A single acidic residue, an aspartate exposed on a helix near the start of the target, is the most distinctive feature of this site, because nearly everything around it is greasy. The target is a helix-turn-helix domain-containing protein from Acetobacteraceae, from a fold family best known for binding DNA. The binder is a nanobody, and its residues are numbered straight along the chain as shown. Every structure and every outcome described here is computed by a prediction model; no assay has measured any of it.

Target sequence: MMLIPTPADIECAAARQGQSIGDVCKRAGVARSTFQRWKSGETSPTISVLTKLVKALGENNETPDPNSEAA
Starting binder sequence: EVQLVESGGGLVQPGGSLRLSCAASGYTYSILGTGWYRQAPGKGREFVAAIHLAGSTDYADSVKGRFTISRDNSKNTVYLQMNSLRAEDTAVYYCAAGTIDIIEQFYWGQGTQVTVSS

Backbone model:
Amino acid sequence: MMLIPTPADIECAAARQGQSIGDVCKRAGVARSTFQRWKSGETSPTISVLTKLVKALGENNETPDPNSEAA
Amino acid sequence: EVQLVESGGGLVQPGGSLRLSCAASGYTYSILGTGWYRQAPGKGREFVAAIHLAGSTDYADSVKGRFTISRDNSKNTVYLQMNSLRAEDTAVYYCAAGTIDIIEQFYWGQGTQVTVSS
Repeated sequence: MMLIPTPADIECAAARQGQSIGDVCKRAGVARSTFQRWKSGETSPTISVLTKLVKALGENNETPDPNSEAA
Repeated sequence: EVQLVESGGGLVQPGGSLRLSCAASGYTYSILGTGWYRQAPGKGREFVAAIHLAGSTDYADSVKGRFTISRDNSKNTVYLQMNSLRAEDTAVYYCAAGTIDIIEQFYWGQGTQVTVSS
């Protein structure tokens, strides 16, 4: 009941960066299957897994180039 | 860093309506979700509603059917339409955002007072 990212939010953020979820998982050090189990509802992620995924999103897209992307 | 500014609070009679706005500025493309929390005197801060980056919405049971959260991406603004207001909705309403640069904490606005009183 709170502002915790969903798997869809992670996927949407990755897509805005032009990255697949596989690329984000690899960069985060999170197994693709760990993400898939979260997405399917089989598991809930630890704070560590969420932090790794979100950090990987930030590392890939340090600052958007205004000339290359829509906000 | 993201800044959030709420507006639209005020005094309203029971059964009335208000629309709150939360305008985001700064590093807004980092936002993964925006929502509203409220805090009545002597109580803890409680969840009201959220809208996620991917478009899903969540509501507290106490506001379902009366409150609607929505988003205008062109203005970086999230709205909370509050209908059928009751005395128990009286609180300070805070906008909150979860972002890619801080997952364990939210960015918070300063709050806007909503008072439902005869």

The aspartate is the target's D9. In the starting model, the binder's CDR2 gathers around it: H52 hydrogen-bonds to it through its side chain, while L53 and A54 each reach it with a backbone hydrogen bond. L53 also lies against the target's C12 and A13, further along the same helix. The rest of the surface is mostly hydrophobic. The target's N-terminal loop, M1 to P5, meets the binder's L32, F47, A50 and F106, and a second target helix offers T51, V54 and L57 to the binder's I100 and I103. The starting design is the first parent, and each round is judged against the parent of the moment.

The first round pairs H52→Y in CDR2 with I102→L in CDR3. H52 holds D9 by hydrogen bond and packing, while I102 has no steady contact with the target. The binder bearing H52→Y plus I102→L is predicted to engage the target much less tightly than the parent does, so the parent stays. Neither new side chain is placed with confidence, so there are no new contacts to read. One plausible reason is that tyrosine is bulkier than histidine and cannot carry a positive charge beside the acidic D9.

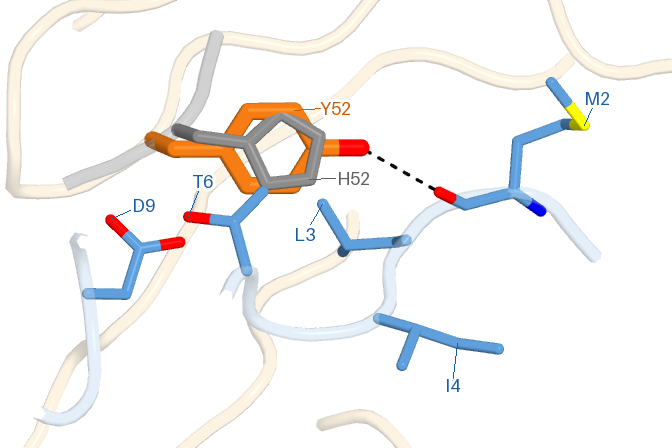
Close-up of H52→Y near the target's M2, L3, I4, T6 and D9, with the old side chain in gray, the new one in orange and the target's residues in blue. The close-ups each come from a single predicted structure, whose polar contacts are dashed; the discussion ignores those that don't recur across predictions.

The next round combines Y27→F in CDR1 with A54→S in CDR2. Y27 sits at the edge, only grazing the target's N61, E62 and T63; A54 rests on A8 and D9 and gives D9 a backbone hydrogen bond. With Y27→F plus A54→S in place, the binder is predicted to underperform the parent, which is kept. The model gives no reliable position for either replacement. Serine is small but more polar than alanine, which may suit the packing against A8 less well, though the pair leaves the blame unassigned.

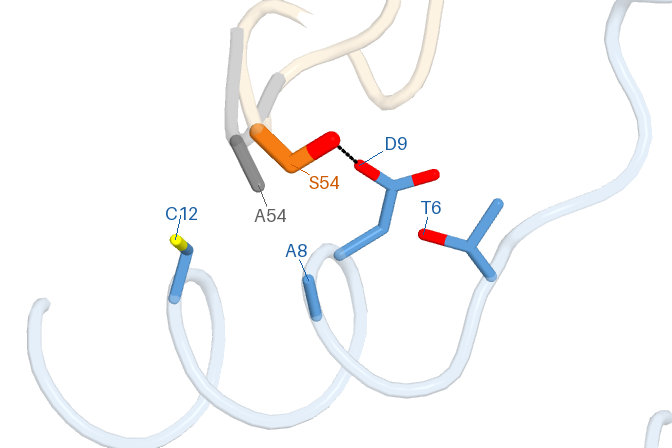
Close-up of A54→S beside the target's T6, A8, D9 and C12.

The same two positions return as Y27→R plus A54→L. The parent is unchanged, so the old contacts are too: a light touch on N61, E62 and T63 from Y27, and the close fit of A54 on A8 and D9. The binding outlook for this pair is likely negative, and strongly so; the parent carries on. Again, neither side chain settles into a trustworthy position. Leucine is much larger than alanine, so crowding at position 54 is a reasonable suspicion, but the arginine cannot be cleared.

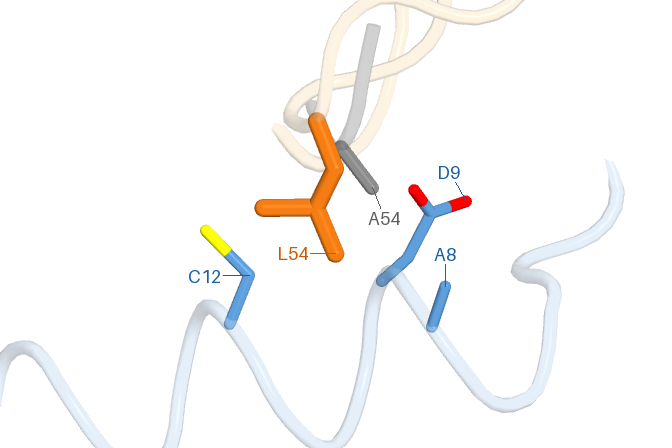
A54→L laid onto the earlier design's pose, near the target's A8, D9 and C12.

Now H52→Y is tried alone, removing the side chain that hydrogen-bonds to D9 and packs on it. The binder bearing H52→Y is expected to engage the target much less tightly than the parent does, and the parent stays. The tyrosine has no dependable placement. Since nothing else changes, this large predicted loss belongs to position 52 itself, which fits the idea that the extra bulk and the loss of a possible positive charge both count against tyrosine here.

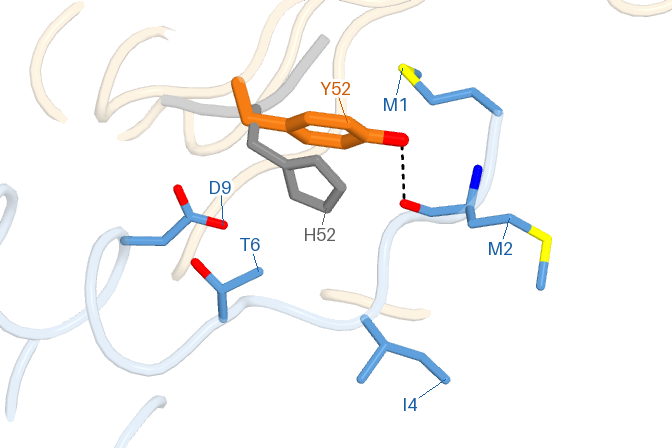
Close-up of H52→Y with the target's M1, M2, I4, T6 and D9.

Attention moves to CDR3 with A97→L plus I100→V. A97 only brushes the target's L3, while I100 packs on V54 and L57 of the second helix. With A97→L plus I100→V in place, the binder is predicted to underperform the parent, which is retained. L97 still does no more than brush L3. V100 keeps V54 and L57 and adds G58, yet H52 no longer packs on D9. The weakened contact at D9 may explain the result, though the model doesn't show which substitution causes it.

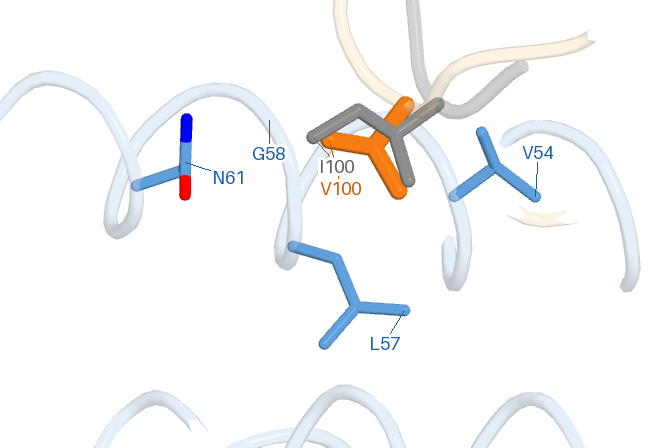
Close-up of I100→V against the target's V54, L57, G58 and N61.

L53→S in CDR2 comes next, together with T99→I in CDR3. L53 bonds to D9 through its backbone and covers D9, C12 and A13 with its side chain; T99 makes slight contact with V54. The binding outlook for L53→S plus T99→I is likely negative by a wide margin, and the parent remains. Neither residue gets a confident position. Serine is smaller and more polar than leucine, so it probably covers C12 and A13 poorly.

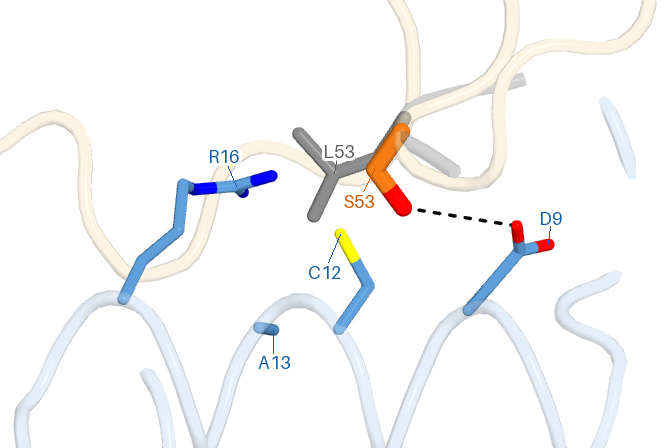
Close-up of L53→S with the target's D9, C12, A13 and R16.

Position 53 is changed again, this time as L53→R with G98→Q in CDR3. The leucine's role at D9, C12 and A13 is as before, and G98 has only a faint contact with L3. The binder bearing L53→R plus G98→Q is modelled as engaging the target much less tightly than the parent does, so nothing is carried forward. No new contacts can be read with confidence. Arginine could in principle attract D9, but its charge is a poor match for the hydrophobic packing that leucine provides, and the target's own R16 is close by.

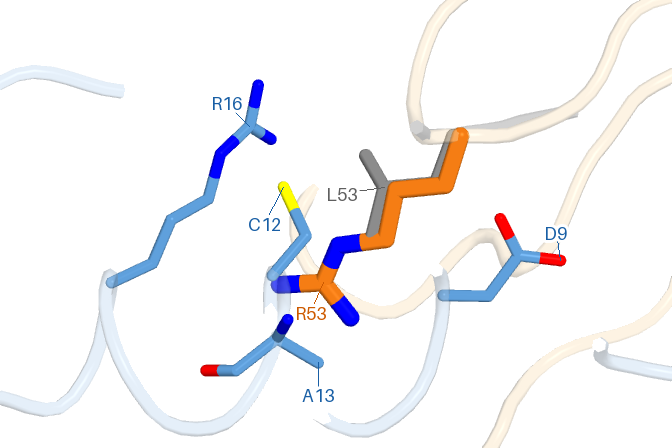
L53→R laid onto the earlier design's pose, near the target's D9, C12, A13 and R16.

Y29→F in CDR1 is now joined to H52→Y. Y29 packs on the target's P64 at the margin, and H52 holds D9. With Y29→F plus H52→Y in place, the binder is predicted to underperform the parent by a large margin, and the parent stays. Both new side chains lack a reliable pose. H52→Y alone already carries a large predicted penalty, so it is enough to account for this one; the round says little about Y29→F.

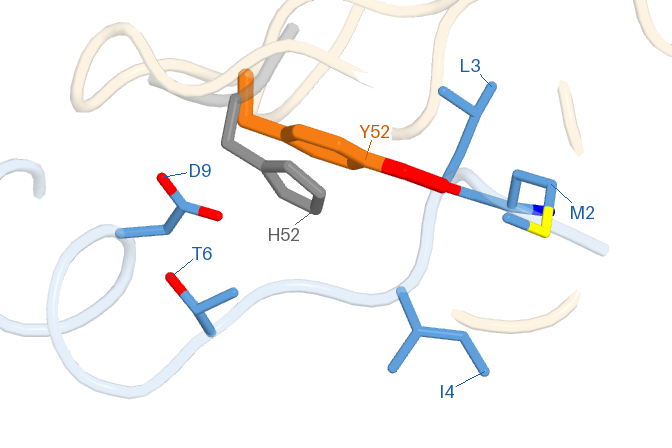
Close-up of H52→Y with the target's M2, L3, I4, T6 and D9.

Y29→S tests that marginal position by itself, replacing the ring that rests on P64. The binding outlook is likely neutral: the predicted result is about level with the parent, which is kept. S29 has no steady contact with the target. The packing on P64 therefore seems to contribute little, as might be expected of a single contact at the rim.

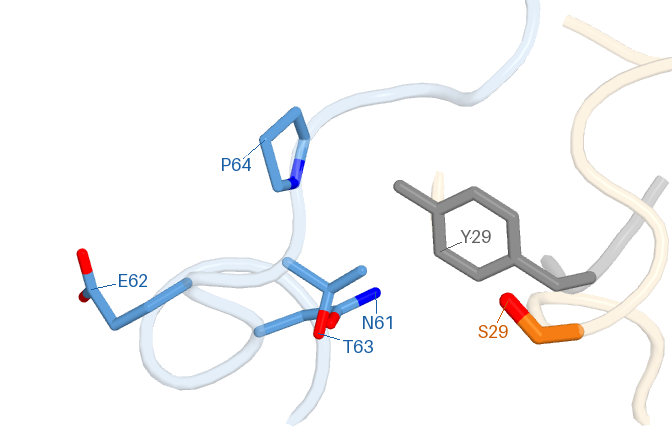
Close-up of Y29→S near the target's N61, E62, T63 and P64.

Two CDR3 positions facing the N-terminal loop change next, G98→R and F106→L. G98 barely reaches L3, and F106 packs on it. The binder bearing G98→R plus F106→L is predicted to engage the target more tightly than the parent does, and becomes the new parent. R98 now packs on M1 and P5, and its side chain hydrogen-bonds to the backbone of M2 and L3. L106 packs on M2 and L3, while F47 lets go of M1. The long, polar-tipped arginine probably helps by giving this loop hydrogen bonds that glycine has no side chain to make, though the two changes are not separated.

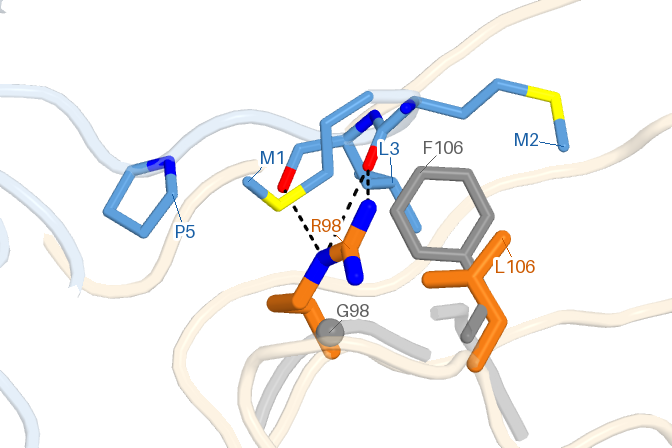
Close-up of G98→R and F106→L around the target's M1, M2, L3 and P5.

With R98 and L106 now in the parent, CDR2 is revisited through H52→S plus L53→A. H52 now packs on T6 as well as D9 and keeps its hydrogen bond to D9; L53 still covers D9, C12 and A13. With H52→S plus L53→A in place, the binder is predicted to fall far short of the parent, which stands. Neither replacement is confidently placed. Both are much smaller than what they replace, so lost contact around D9 is the likely problem.

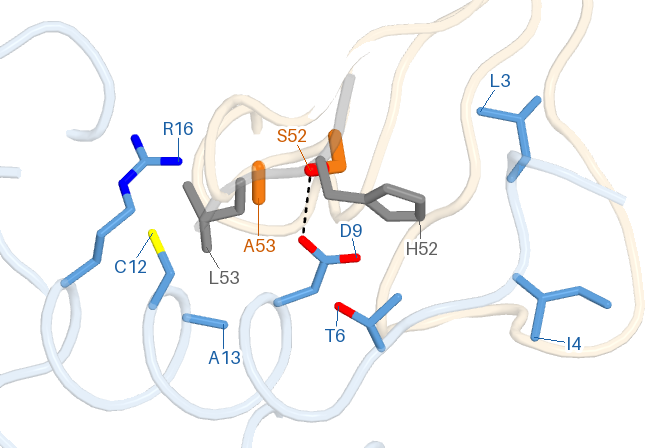
Close-up of H52→S and L53→A with the target's L3, I4, T6, D9, C12, A13 and R16.

T57→I is a single substitution at the far end of CDR2, where T57 has no steady contact with the target. The binding outlook is likely positive, and I57 joins the parent. The isoleucine doesn't make steady contact with the target either. The contacts therefore don't explain the gain; an indirect effect on the binder's own loop is possible, but nothing here demonstrates it.

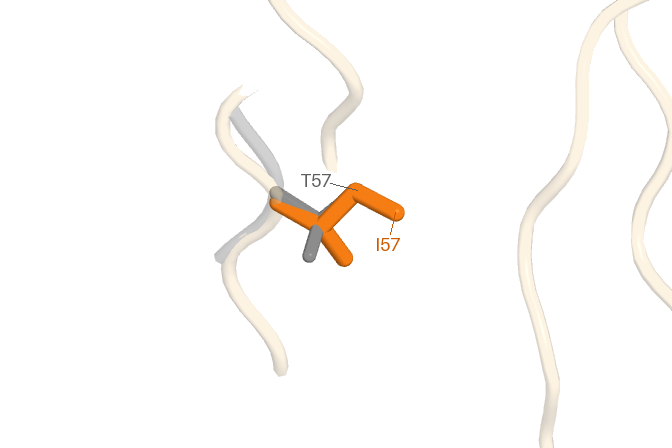
Close-up of T57→I, with no target residue near enough to be drawn.

The next round pairs L53→F with I103→V. L53 plays its usual part at D9, C12 and A13, and I103 in CDR3 packs on P5, T51 and V54. The binder bearing L53→F plus I103→V is expected to engage the target much less tightly than the parent does, and the parent is kept. The model places neither side chain reliably. Phenylalanine is hydrophobic like leucine but larger and rigid, so a poor fit at position 53 is possible.

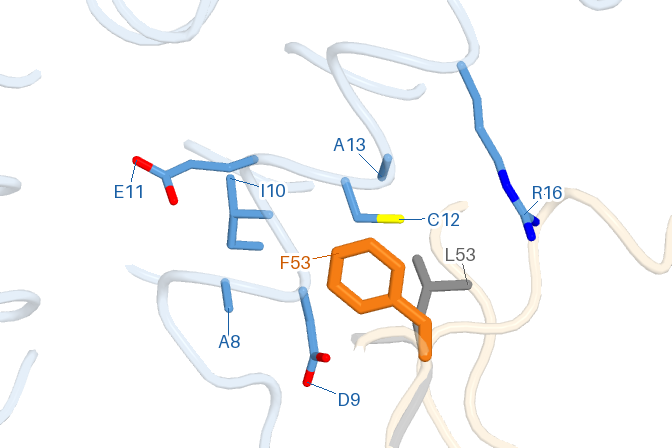
L53→F laid onto the earlier design's pose, near the target's A8, D9, I10, E11, C12, A13 and R16.

R98→F plus I100→L follows. R98 hydrogen-bonds to the backbone of M2 and L3 and packs on P5; I100 packs on V54 and L57. With R98→F plus I100→L in place, the binder is predicted to underperform the parent badly, and R98 and I100 remain. F98 packs on L3 and P5, and L100 keeps both of its old partners. Elsewhere, Y37 loses M2, L53 loses its packing on D9, and I103 loses P5. Phenylalanine cannot replace the arginine's side-chain hydrogen bonds, which is the likeliest cost.

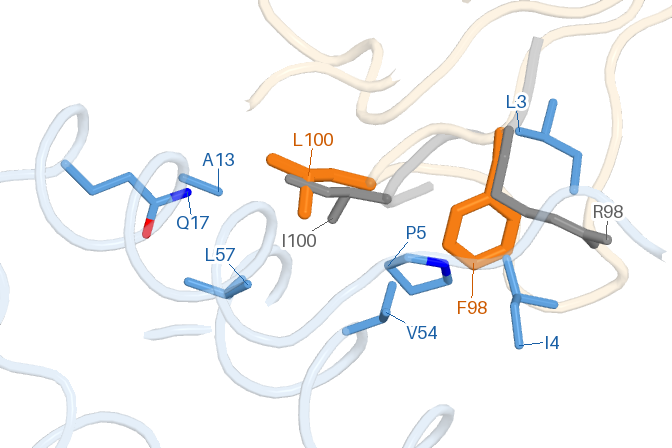
Close-up of R98→F and I100→L among the target's L3, I4, P5, A13, Q17, V54 and L57.

L32→D in CDR1 is combined with L53→V in CDR2. L32 packs on P5, and L53 covers the D9 helix. The binding outlook for L32→D plus L53→V is likely negative, again by a wide margin, and the parent holds. No confident position emerges for either residue. An acidic side chain is a poor partner for proline, and valine is shorter than leucine; either could contribute.

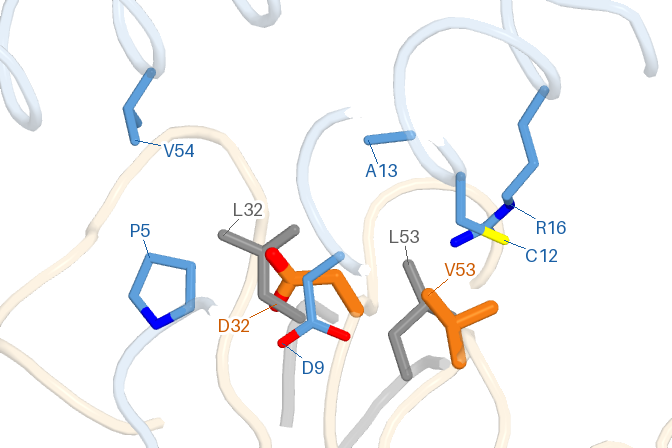
Close-up of L32→D and L53→V near the target's P5, D9, C12, A13, R16 and V54.

Phenylalanine returns to position 53, now as Y27→H plus L53→F. In the current parent Y27 has no steady target contact, and L53 does what it has done throughout. The binder bearing Y27→H plus L53→F is predicted to engage the target less tightly than the parent does, which therefore stays. This time F53 is placed clearly: it keeps the backbone bond to D9 and the packing on D9, C12 and A13, and adds R16. H27 finds no steady contact, and H52 stops packing on D9. The larger ring may disturb its neighbor, so more contact at 53 need not mean a better site overall.

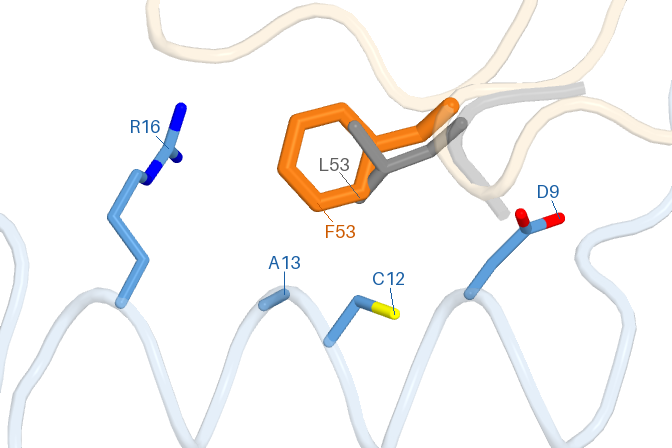
Close-up of L53→F with the target's D9, C12, A13 and R16.

L32→Q and I103→T arrive together. L32 packs on P5, and I103 packs on P5, T51 and V54. With L32→Q plus I103→T in place, the binder is predicted to do far worse than the parent, and neither change is kept. Both new residues lack a dependable pose. Each swaps a hydrophobic side chain for a more polar one against a largely hydrophobic patch, which probably weakens the packing there.

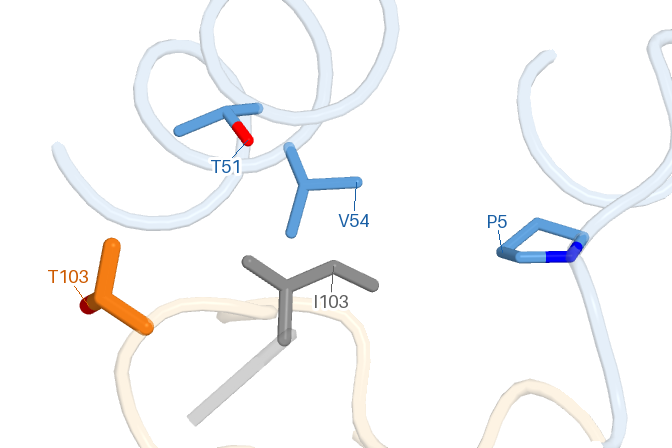
I103→T laid onto the earlier design's pose, near the target's P5, T51 and V54.

G33→L in CDR1 is paired with a second appearance of I103→V. G33 barely meets L3, while I103 touches P5, T51 and V54. The binding outlook for G33→L plus I103→V is likely positive, and the pair becomes the parent. L33 packs on L3, I4 and P5. V103 keeps T51 and V54, gives up P5 and gains K55. Around them, L32 reaches V54, R98 trades P5 for M1, and I100 adds G58, while L53 and A54 lose their packing on D9. The new hydrophobic side chain at 33 is a likely contributor, but the pair is not separated.

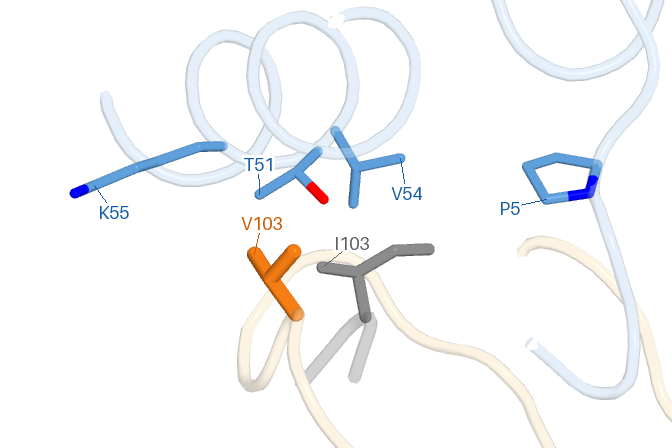
Close-up of I103→V with the target's P5, T51, V54 and K55.

Finally, A54→K is tried alone. A54 packs on A8 and bonds to D9 through its backbone. The binder bearing A54→K is predicted to engage the target less tightly than the parent does, so A54 is retained. K54 packs on C12 instead, and the backbone bond to D9 is gone. Y27 also loses N61, L32 loses P5, and I100 loses V54. The longer, charged side chain probably disturbs the close fit at this spot, and no pairing with D9 appears to repay it.

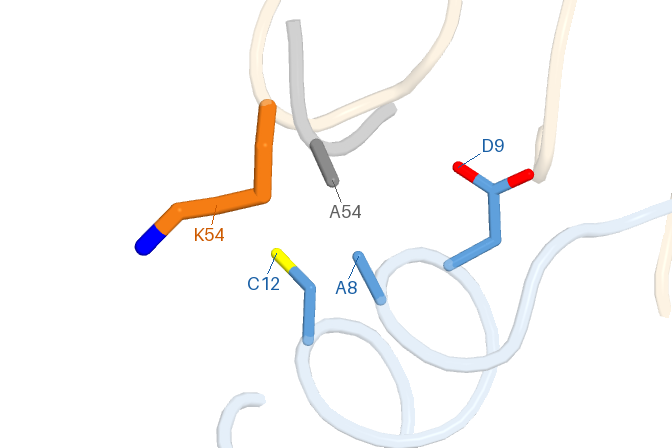
Close-up of A54→K near the target's A8, D9 and C12.

The overall best is therefore the parent formed by G33→L plus I103→V, which also carries G98→R, F106→L and T57→I. It is predicted to bind far better than the starting design, with a confidently modelled interface.

Final binder sequence: EVQLVESGGGLVQPGGSLRLSCAASGYTYSILLTGWYRQAPGKGREFVAAIHLAGSIDYADSVKGRFTISRDNSKNTVYLQMNSLRAEDTAVYYCAARTIDIVEQLYWGQGTQVTVSS

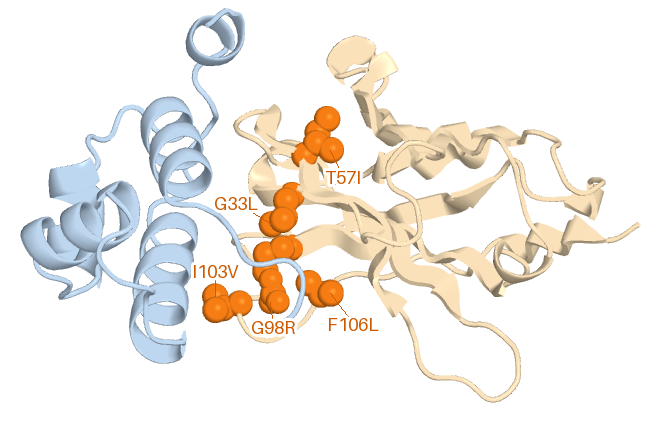
The whole final complex, with the target in pale blue, the binder in pale orange and the side chains that differ from the start shown as orange spheres.

For the next binder against this target, the predictions favor building around D9. Keep histidine at 52: tyrosine alone is predicted to be very costly, and serine fares badly alongside L53→A. Keep leucine at 53, where it packs on C12 and A13; serine, arginine, alanine, valine and phenylalanine all sit in losing designs, though always with a partner change. Keep 54 small. Lysine loses on its own, and serine and leucine lose in company with changes at Y27.

Against the N-terminal loop, the predictions favor a long side chain at 98 that can hydrogen-bond to the backbone of M2 and L3, as arginine does, with hydrophobic leucines at 33 and 106. These gains come from pairs, so their individual shares are unknown. L32 and the residue at 103 should stay hydrophobic where they meet P5, T51 and V54; the polar replacements tried there all appear in losing pairs. Isoleucine at 100 suits V54 and L57, and neither valine nor leucine appears there in a winning design. Y27 is worth keeping for its modelled hydrogen bond to N61, though no round tests it alone.

Y29 looks free to vary, since serine is predicted to be neutral. I57 is worth keeping on the strength of its predicted gain, even though the contacts give no reason for it. Above all, avoid bulk or charge beside A8, polar residues against the hydrophobic patches, and any change that gains a contact at the edge by loosening the hold on D9.